# Side-chain swaps in a minibinder against a Shewanella DUF924 protein

The starting design is an 83-residue minibinder that rests a helix, strands and loops against a mostly helical patch of its target, a DUF924 domain-containing protein from Shewanella.

Target sequence: MNNFLNQWFDIYDKGNGVELESLTNDVKLQWFDLLQLAKAEKLNAWNKCPPGRLSLILLFGPVAYLLKDNDKALHEEAKLLCIEGIRKGFDSQLKLVQRRCFYDPLFYSSKAEDHRLLLLLLKGMESQASEDEKKAWFTWFTQASSIR

Starting binder sequence: SIPIDIVGNPLVQAVLDYFGWRVTAARLLAENPDGDDTTYTLDLTVIDDRGNRLERTFTMTFDENLRLTAIKIADAAGSTDDN

Predicted complex (target, then binder):
Amino acid sequence: MNNFLNQWFDIYDKGNGVELESLTNDVKLQWFDLLQLAKAEKLNAWNKCPPGRLSLILLFGPVAYLLKDNDKALHEEAKLLCIEGIRKGFDSQLKLVQRRCFYDPLFYSSKAEDHRLLLLLLKGMESQASEDEKKAWFTWFTQASSIR
Amino acid sequence: SIPIDIVGNPLVQAVLDYFGWRVTAARLLAENPDGDDTTYTLDLTVIDDRGNRLERTFTMTFDENLRLTAIKIADAAGSTDDN
Repeated sequence: MNNFLNQWFDIYDKGNGVELESLTNDVKLQWFDLLQLAKAEKLNAWNKCPPGRLSLILLFGPVAYLLKDNDKALHEEAKLLCIEGIRKGFDSQLKLVQRRCFYDPLFYSSKAEDHRLLLLLLKGMESQASEDEKKAWFTWFTQASSIR
Repeated sequence: SIPIDIVGNPLVQAVLDYFGWRVTAARLLAENPDGDDTTYTLDLTVIDDRGNRLERTFTMTFDENLRLTAIKIADAAGSTDDN
């Protein structure tokens, strides 16, 4: 899981997120294999700590999307992992950029209550964010605030 | 005891409802004014949908009109895991 998170954030920090064009074939194959292991419930122990849960959220969410796994159940699983992680206080133990990514399932949800929670959580991070981090998150803050 | 308007605040209640929690006890840990805002840190004991009792630390910022504007939920301070 630490190797996966290092790969994800190395790419994430260099651009506007992680896109398919940013992935080498080796990374695509590694992430595909991890996604299959996660779907087979071979990585369930990762849920026991904040970085491991974040890794599963990223695998079931954006990684599955990038690798064209269109199973809507994976998106719902990512959201359930996120919500349960918040209930456990796992998001608050992560570095700020990791915590922001921890909330991705709430941003892409179609439910207004998920977006209202997202707004409160993003505002809870704002006082700790650098000016560069605030600029990178501007779209999220604006959209979350307008949903209210 | 904690003022009823902190836990009874409609936005706080909406967050509790989102997670399926009912508050059974509350203890104020900190109150930190910062300009027009005030941040409260509370130790909340809640009952979940299955009847389990949980302890969580809520850090909540309210504006001058007592509207909830920011939240952080963490595992309880001084839990058995911390010893």

Tyr18 and Phe19, on the binder's second helix, lie against target Ile83 and Leu117. The binder's fourth strand runs past target Leu120, Leu121 and Lys123, while binder Trp21 and Arg56 meet target Arg87.

Every structure here is a computer model, and every effect on binding is predicted from those models rather than measured. Each variant is made from, and compared with, the parent sequence, meaning the best design up to that point.

## 1. F19Y

Binder Phe19 nestles against target Ile83, Ile86, Arg87 and Leu117, with a backbone hydrogen bond to Arg87. What happens when F19Y adds a hydroxyl to its ring?

The variant is expected to be a much weaker binder, and it cannot be placed reliably on the target. The hydroxyl probably meets a tight, greasy space with no hydrogen-bonding partner. Phe19 stays.

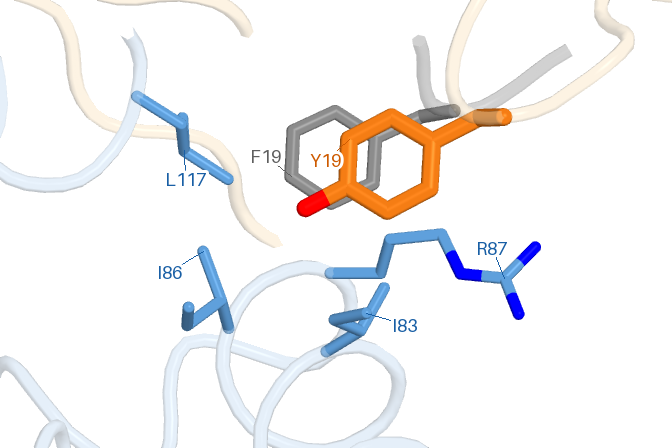
F19Y beside target Ile83, Ile86, Arg87 and Leu117, with the old side chain gray, the new one orange and target residues blue. In every panel, a dashed line is a polar contact in that particular model; the description keeps to bonds found in a majority of the models.

## 2. V15I and D48M

Binder Val15, on the second helix, grazes target Leu120, and binder Asp48, on the second strand, just reaches target Arg87. How do the more hydrophobic V15I and D48M fare together?

A far weaker binder is expected, with no dependable binding arrangement. Crowding beside the helix or loss of an acid near Arg87 could be responsible, but the effects cannot be separated. Neither swap is kept.

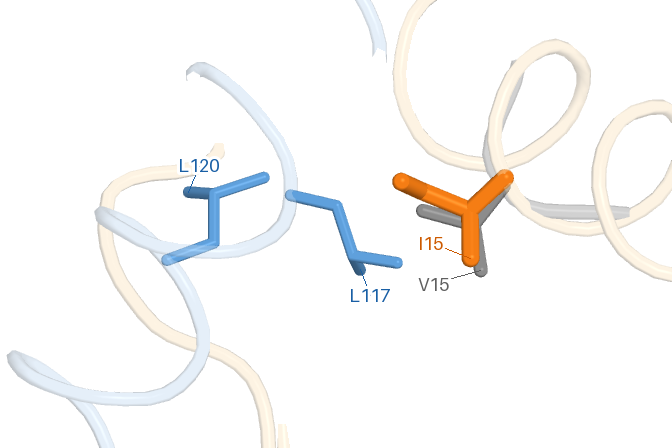
V15I with target Leu117 and Leu120.

## 3. L68P

Leu68, in a binder loop, leans on target Leu120. What follows from the stiffening swap L68P?

This is expected to be a much weaker binder. Pro68 only brushes Leu120, although binder Ile73 gains a backbone hydrogen bond to target Ser92. Lost hydrophobic contact, perhaps with a strained loop, seems to outweigh that bond, and Leu68 remains.

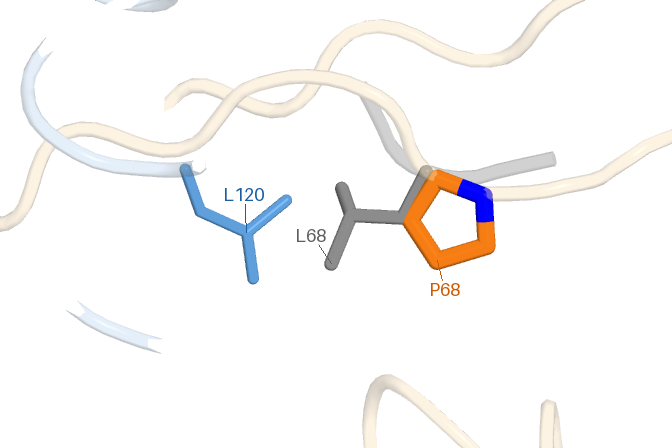
L68P next to target Leu120.

## 4. I71L

Ile71, on the binder's fourth strand, touches target Leu120 and Leu121, and its backbone hydrogen-bonds to that of Leu120. Does it matter that I71L moves the side chain's branch point?

It does: the variant is expected to be a stronger binder and becomes the parent sequence. Leu71 keeps the same contacts, and binder Ile73 gains a backbone hydrogen bond to target Ser92. Leucine may let the strand settle more comfortably, though that bond also appears with L68P and is no guarantee of improvement.

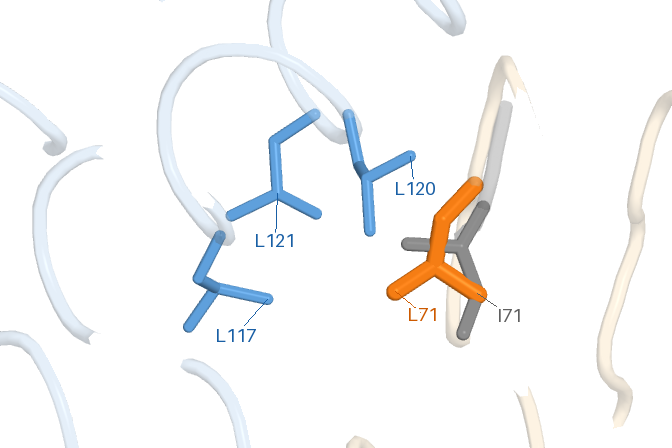
I71L among target Leu117, Leu120 and Leu121.

## 5. L68W and L71V

Binder Leu68 and Leu71 both contact target Leu120, and Leu71 also reaches target Leu121. What if L68W enlarges one while L71V shrinks the other?

The pair is expected to give a far weaker binder, and its position on the target is uncertain. Tryptophan may be too bulky, or valine too short, or both. The two leucines are retained.

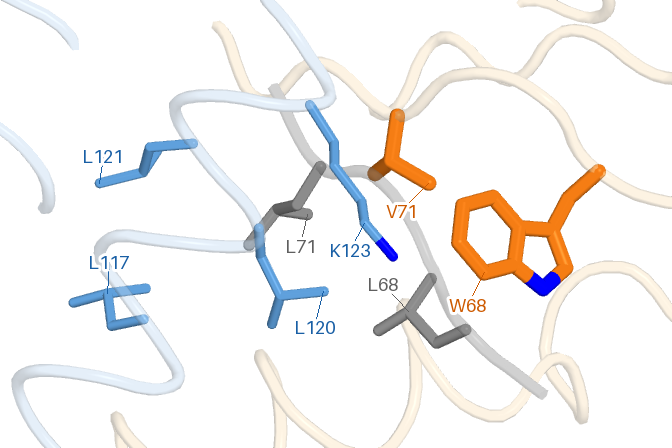
L68W and L71V with target Leu117, Leu120, Leu121 and Lys123.

## 6. D75R

Asp75, farther along the binder's fourth strand, makes only glancing contact with target Lys88 and Gly89. What does reversing its charge with D75R do?

The result is expected to be a stronger binder, so Arg75 joins Leu71 in the parent sequence. It lies against Lys88 and hydrogen-bonds to that residue's backbone. Although both residues are positive, arginine's length probably lets it reach a carbonyl oxygen and donate a bond that aspartate cannot.

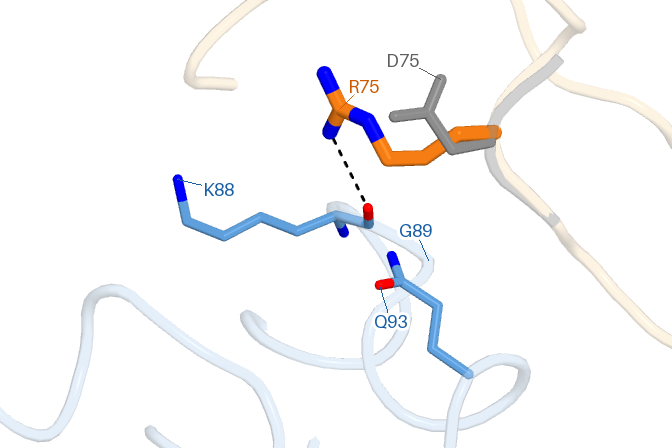
D75R near target Lys88, Gly89 and Gln93.

## 7. I73L

Binder Ile73, on the same strand, has a backbone hydrogen bond to target Ser92. How does an isoleucine-to-leucine swap, I73L, play out here?

A much weaker binder is expected. The backbone bond now goes to target Arg99, and target Lys88 loses both its packing with binder Arg56 and its hydrogen bond with binder Asp82. Isoleucine, whose branching suits strands, may hold this segment in place, and it stays.

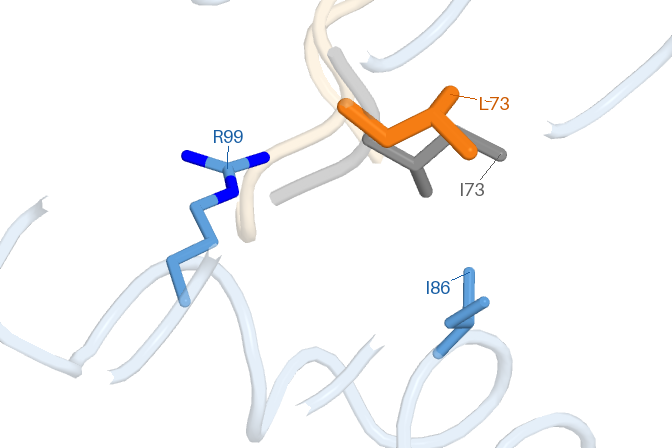
I73L with target Ile86 and Arg99.

## 8. I73Y

The parent sequence still has Ile73 bonded through its backbone to target Ser92. What about an aromatic ring there, with I73Y?

This variant is also expected to be a far weaker binder, and it is dropped. No trustworthy complex emerges. Since leucine and tyrosine both have a backbone able to make that bond, side-chain shape is probably what matters.

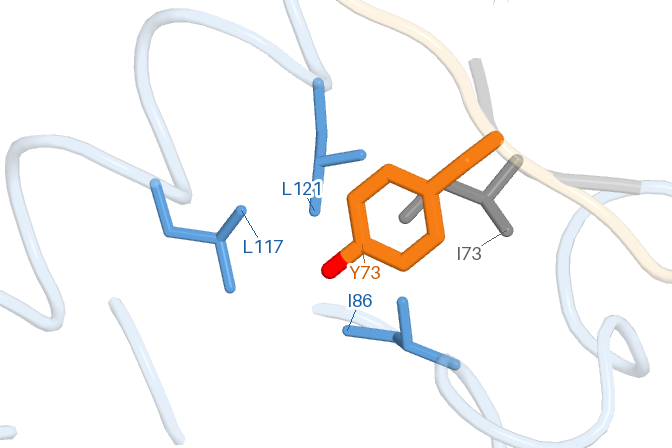
I73Y laid onto the parent sequence's pose, with target Ile86, Leu117 and Leu121.

## 9. L71K

Binder Leu71 sits against target Leu120 and Leu121. What is the effect of L71K, which offers a longer carbon chain with a charged tip?

Lysine is expected to make this a much weaker binder, and the model finds no convincing fit. Burying a charge among leucines is the likely cost. Leu71 is kept.

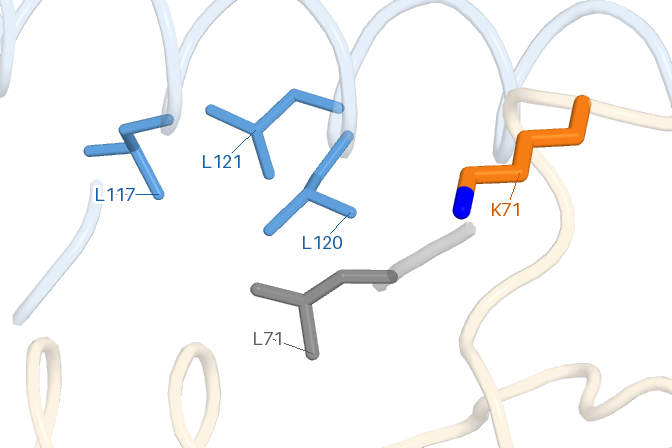
L71K overlaid on the parent sequence's pose, with target Leu117, Leu120 and Leu121.

## 10. R56K and K72Y

Arg56, on the binder's third strand, hydrogen-bonds to the backbone of target Arg87 and rests on target Lys88. Binder Lys72, on the fourth, touches target Ser92 near the like charge of target Arg99. What do R56K and K72Y do together?

They are expected to yield a far weaker binder and are set aside. Lys56 keeps the Arg87 bond but leaves Lys88, while Tyr72 still touches Ser92. Binder Leu11 gains contact with target Leu120, but binder Leu71 parts from target Leu121, and binder Phe19 and Arg75 lose their hydrogen bonds. Such scattered losses suggest a shifted interface, which either swap might cause.

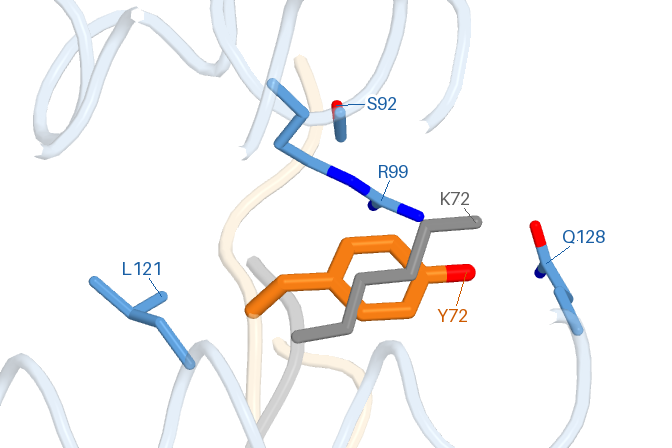
K72Y with target Ser92, Arg99, Leu121 and Gln128.

## 11. F19L and R56K

Binder Phe19 covers target Ile83, Ile86, Arg87 and Leu117, while binder Arg56 engages target Arg87 and Lys88. How do the smaller side chains of F19L and R56K compare?

The variant is expected to be a weaker binder. Both positions keep their hydrogen bonds to Arg87 but lose their packing, and binder Arg75 loses its bond to Lys88. Preserving greasiness and charge is apparently not enough, though neither swap can be blamed alone. The parent sequence stands.

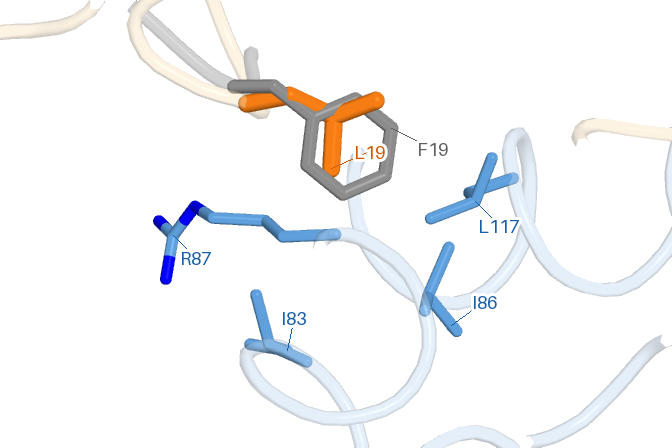
F19L against target Ile83, Ile86, Arg87 and Leu117.

## 12. D48T

Binder Asp48 lies at the fringe of the interface, skimming target Arg87. Does neutralizing it with D48T make a difference?

Yes, a weaker binder is expected, so Asp48 stays. Thr48 has no lasting contact with the target. So small a contact change explains little, but the acid may attract Arg87 from a distance, which would also fit the variant containing D48M.

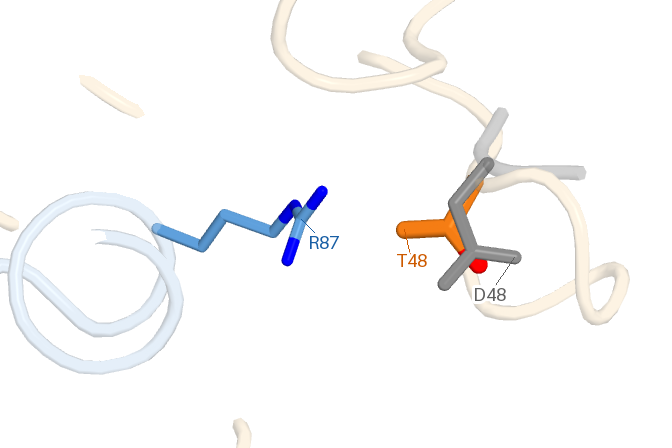
D48T near target Arg87.

## 13. L71S

Binder Leu71 combines a backbone bond to target Leu120 with packing against target Leu120 and Leu121. What happens with the small, polar side chain of L71S?

The expectation is a much weaker binder, with no clear placement on the target. Serine presumably leaves the target's leucines uncovered. Like L71K, this points to a need for hydrophobic bulk, and Leu71 remains.

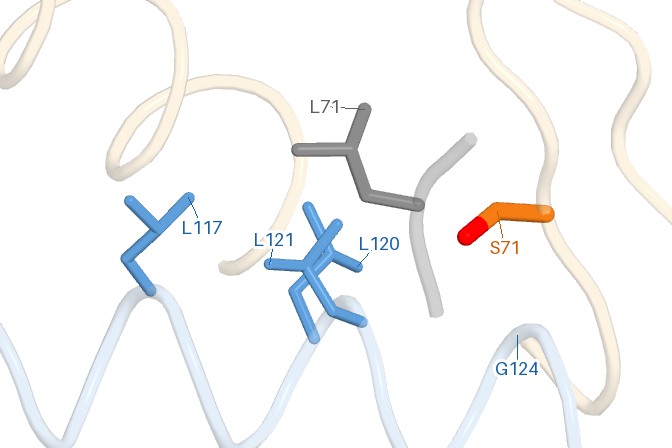
L71S with target Leu117, Leu120, Leu121 and Gly124.

## 14. A70I

Ala70, on the binder's fourth strand, touches target Lys123. What comes of enlarging it with A70I?

It is expected to be a far weaker binder. Ile70 reaches target Gly124 as well as Lys123, and binder Lys72 is no longer close to target Arg99. However, binder Leu71 loses target Leu121, and binder Arg75 loses its bond to target Lys88. The added bulk may lever the strand away, and Ala70 is kept.

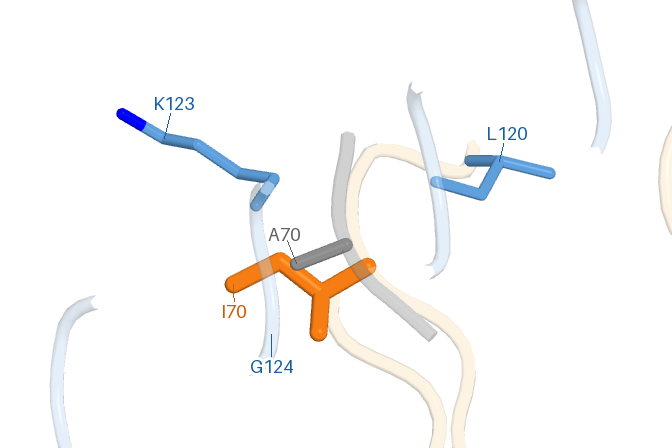
A70I beside target Leu120, Lys123 and Gly124.

## 15. W21E

Trp21, in a binder loop, lies against target Arg87. How does offering that arginine an opposite charge, through W21E, turn out?

A much weaker binder is expected, and no reliable complex forms in the model. A broad aromatic ring can stack against arginine, which probably serves better here than an exposed charge pair would. Trp21 stays.

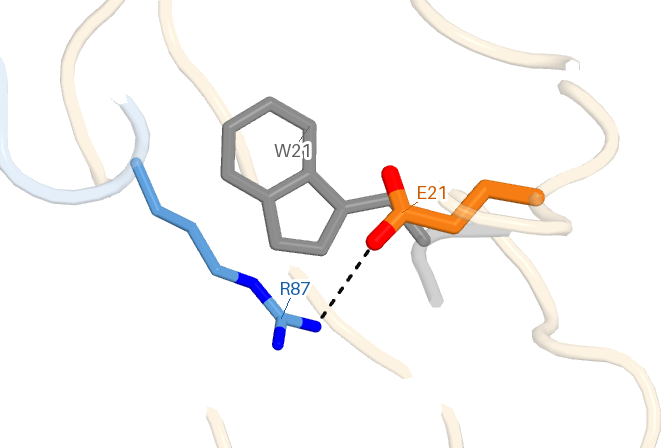
W21E beside target Arg87.

## 16. Y18K

Binder Tyr18 contacts target Ile83, Glu113 and Leu117 and hydrogen-bonds to target Asp114. What does Y18K do in this partly acidic, partly greasy spot?

The swap is expected to produce a far weaker binder, whose docking is left unresolved. Lysine could in principle pair with the acids, but it likely cannot replace a ring that covers hydrophobic surface while presenting a hydroxyl. Tyr18 is retained.

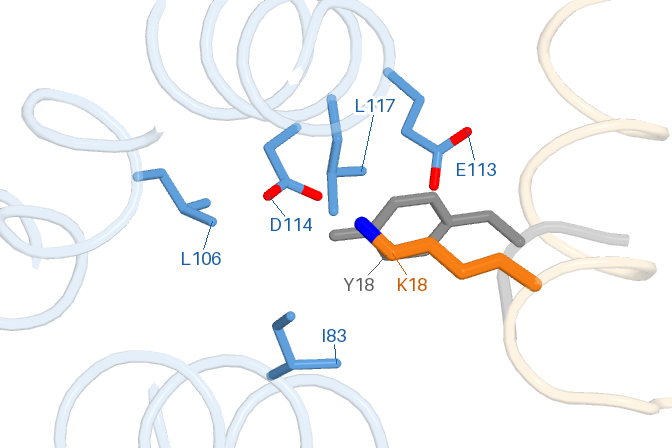
Y18K placed on the parent sequence's pose, with target Ile83, Leu106, Glu113, Asp114 and Leu117.

## 17. D82P

Asp82, in a loop at the binder's tail, makes a backbone hydrogen bond to target Lys88. What changes with D82P?

Very little: the variant is expected to be about as strong a binder as the parent sequence. Pro82 keeps the bond, which suggests that the backbone matters more here than the side chain. The swap is not carried forward.

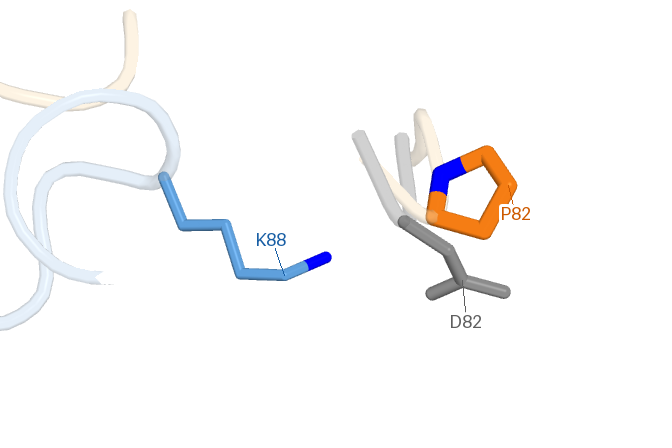
D82P next to target Lys88.

## 18. I4R and K72N

Ile4, on the binder's first helix, has no regular contact with the target, while binder Lys72 touches target Ser92 close to target Arg99. How do I4R and K72N fare as a pair?

The variant is expected to be a stronger binder, and both swaps are kept. Arg4 makes no lasting contact either. Asn72 gives up the Ser92 packing but hydrogen-bonds to Arg99. Trading repulsion for a bond is a plausible reason, although a contribution from I4R cannot be excluded. The variant containing K72Y also removes the charge, so removal alone does not ensure a gain.

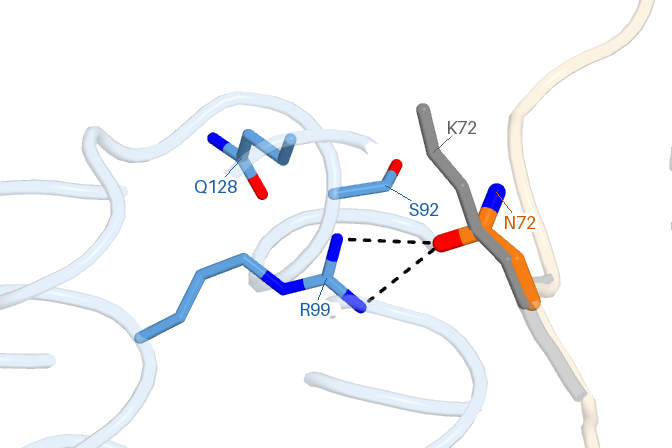
K72N with target Ser92, Arg99 and Gln128.

## What this target wants

The best design overall carries I4R, I71L, K72N and D75R. It is expected to be a much stronger binder than the starting design, and its interface is modelled with confidence.

Final binder sequence: SIPRDIVGNPLVQAVLDYFGWRVTAARLLAENPDGDDTTYTLDLTVIDDRGNRLERTFTMTFDENLRLTALNIARAAGSTDDN

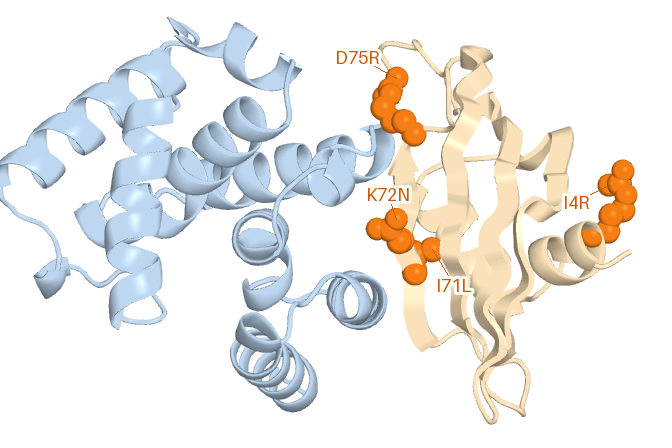
The whole final complex, with the target pale blue, the binder pale orange and side chains that differ from the start as orange spheres.

The predictions favor aromatic side chains on and just after the binder's second helix: Tyr18 to bond with target Asp114, Phe19 to cover target Ile83, Ile86 and Leu117, and Trp21 against target Arg87. They also favor leucines at binder positions 68 and 71, over target Leu120, on a segment that keeps Ala70 small and Ile73 branched near its backbone.

Around that core, the preferred binder has Arg56 and Arg75 reaching the backbone of target Arg87 and Lys88, acidic Asp48 near Arg87, and neutral Asn72, seen only together with Arg4, facing target Arg99. Binder position 82 contributes through its backbone and tolerates proline.

The predictions argue against charged replacements for binder Tyr18 or Trp21, a hydroxyl on Phe19, polar side chains at 71, proline at 68, extra bulk at 70, and leucine or tyrosine at 73. Even a conservative swap depends on its setting: isoleucine to leucine is predicted to strengthen binding at position 71 and to weaken it greatly at 73.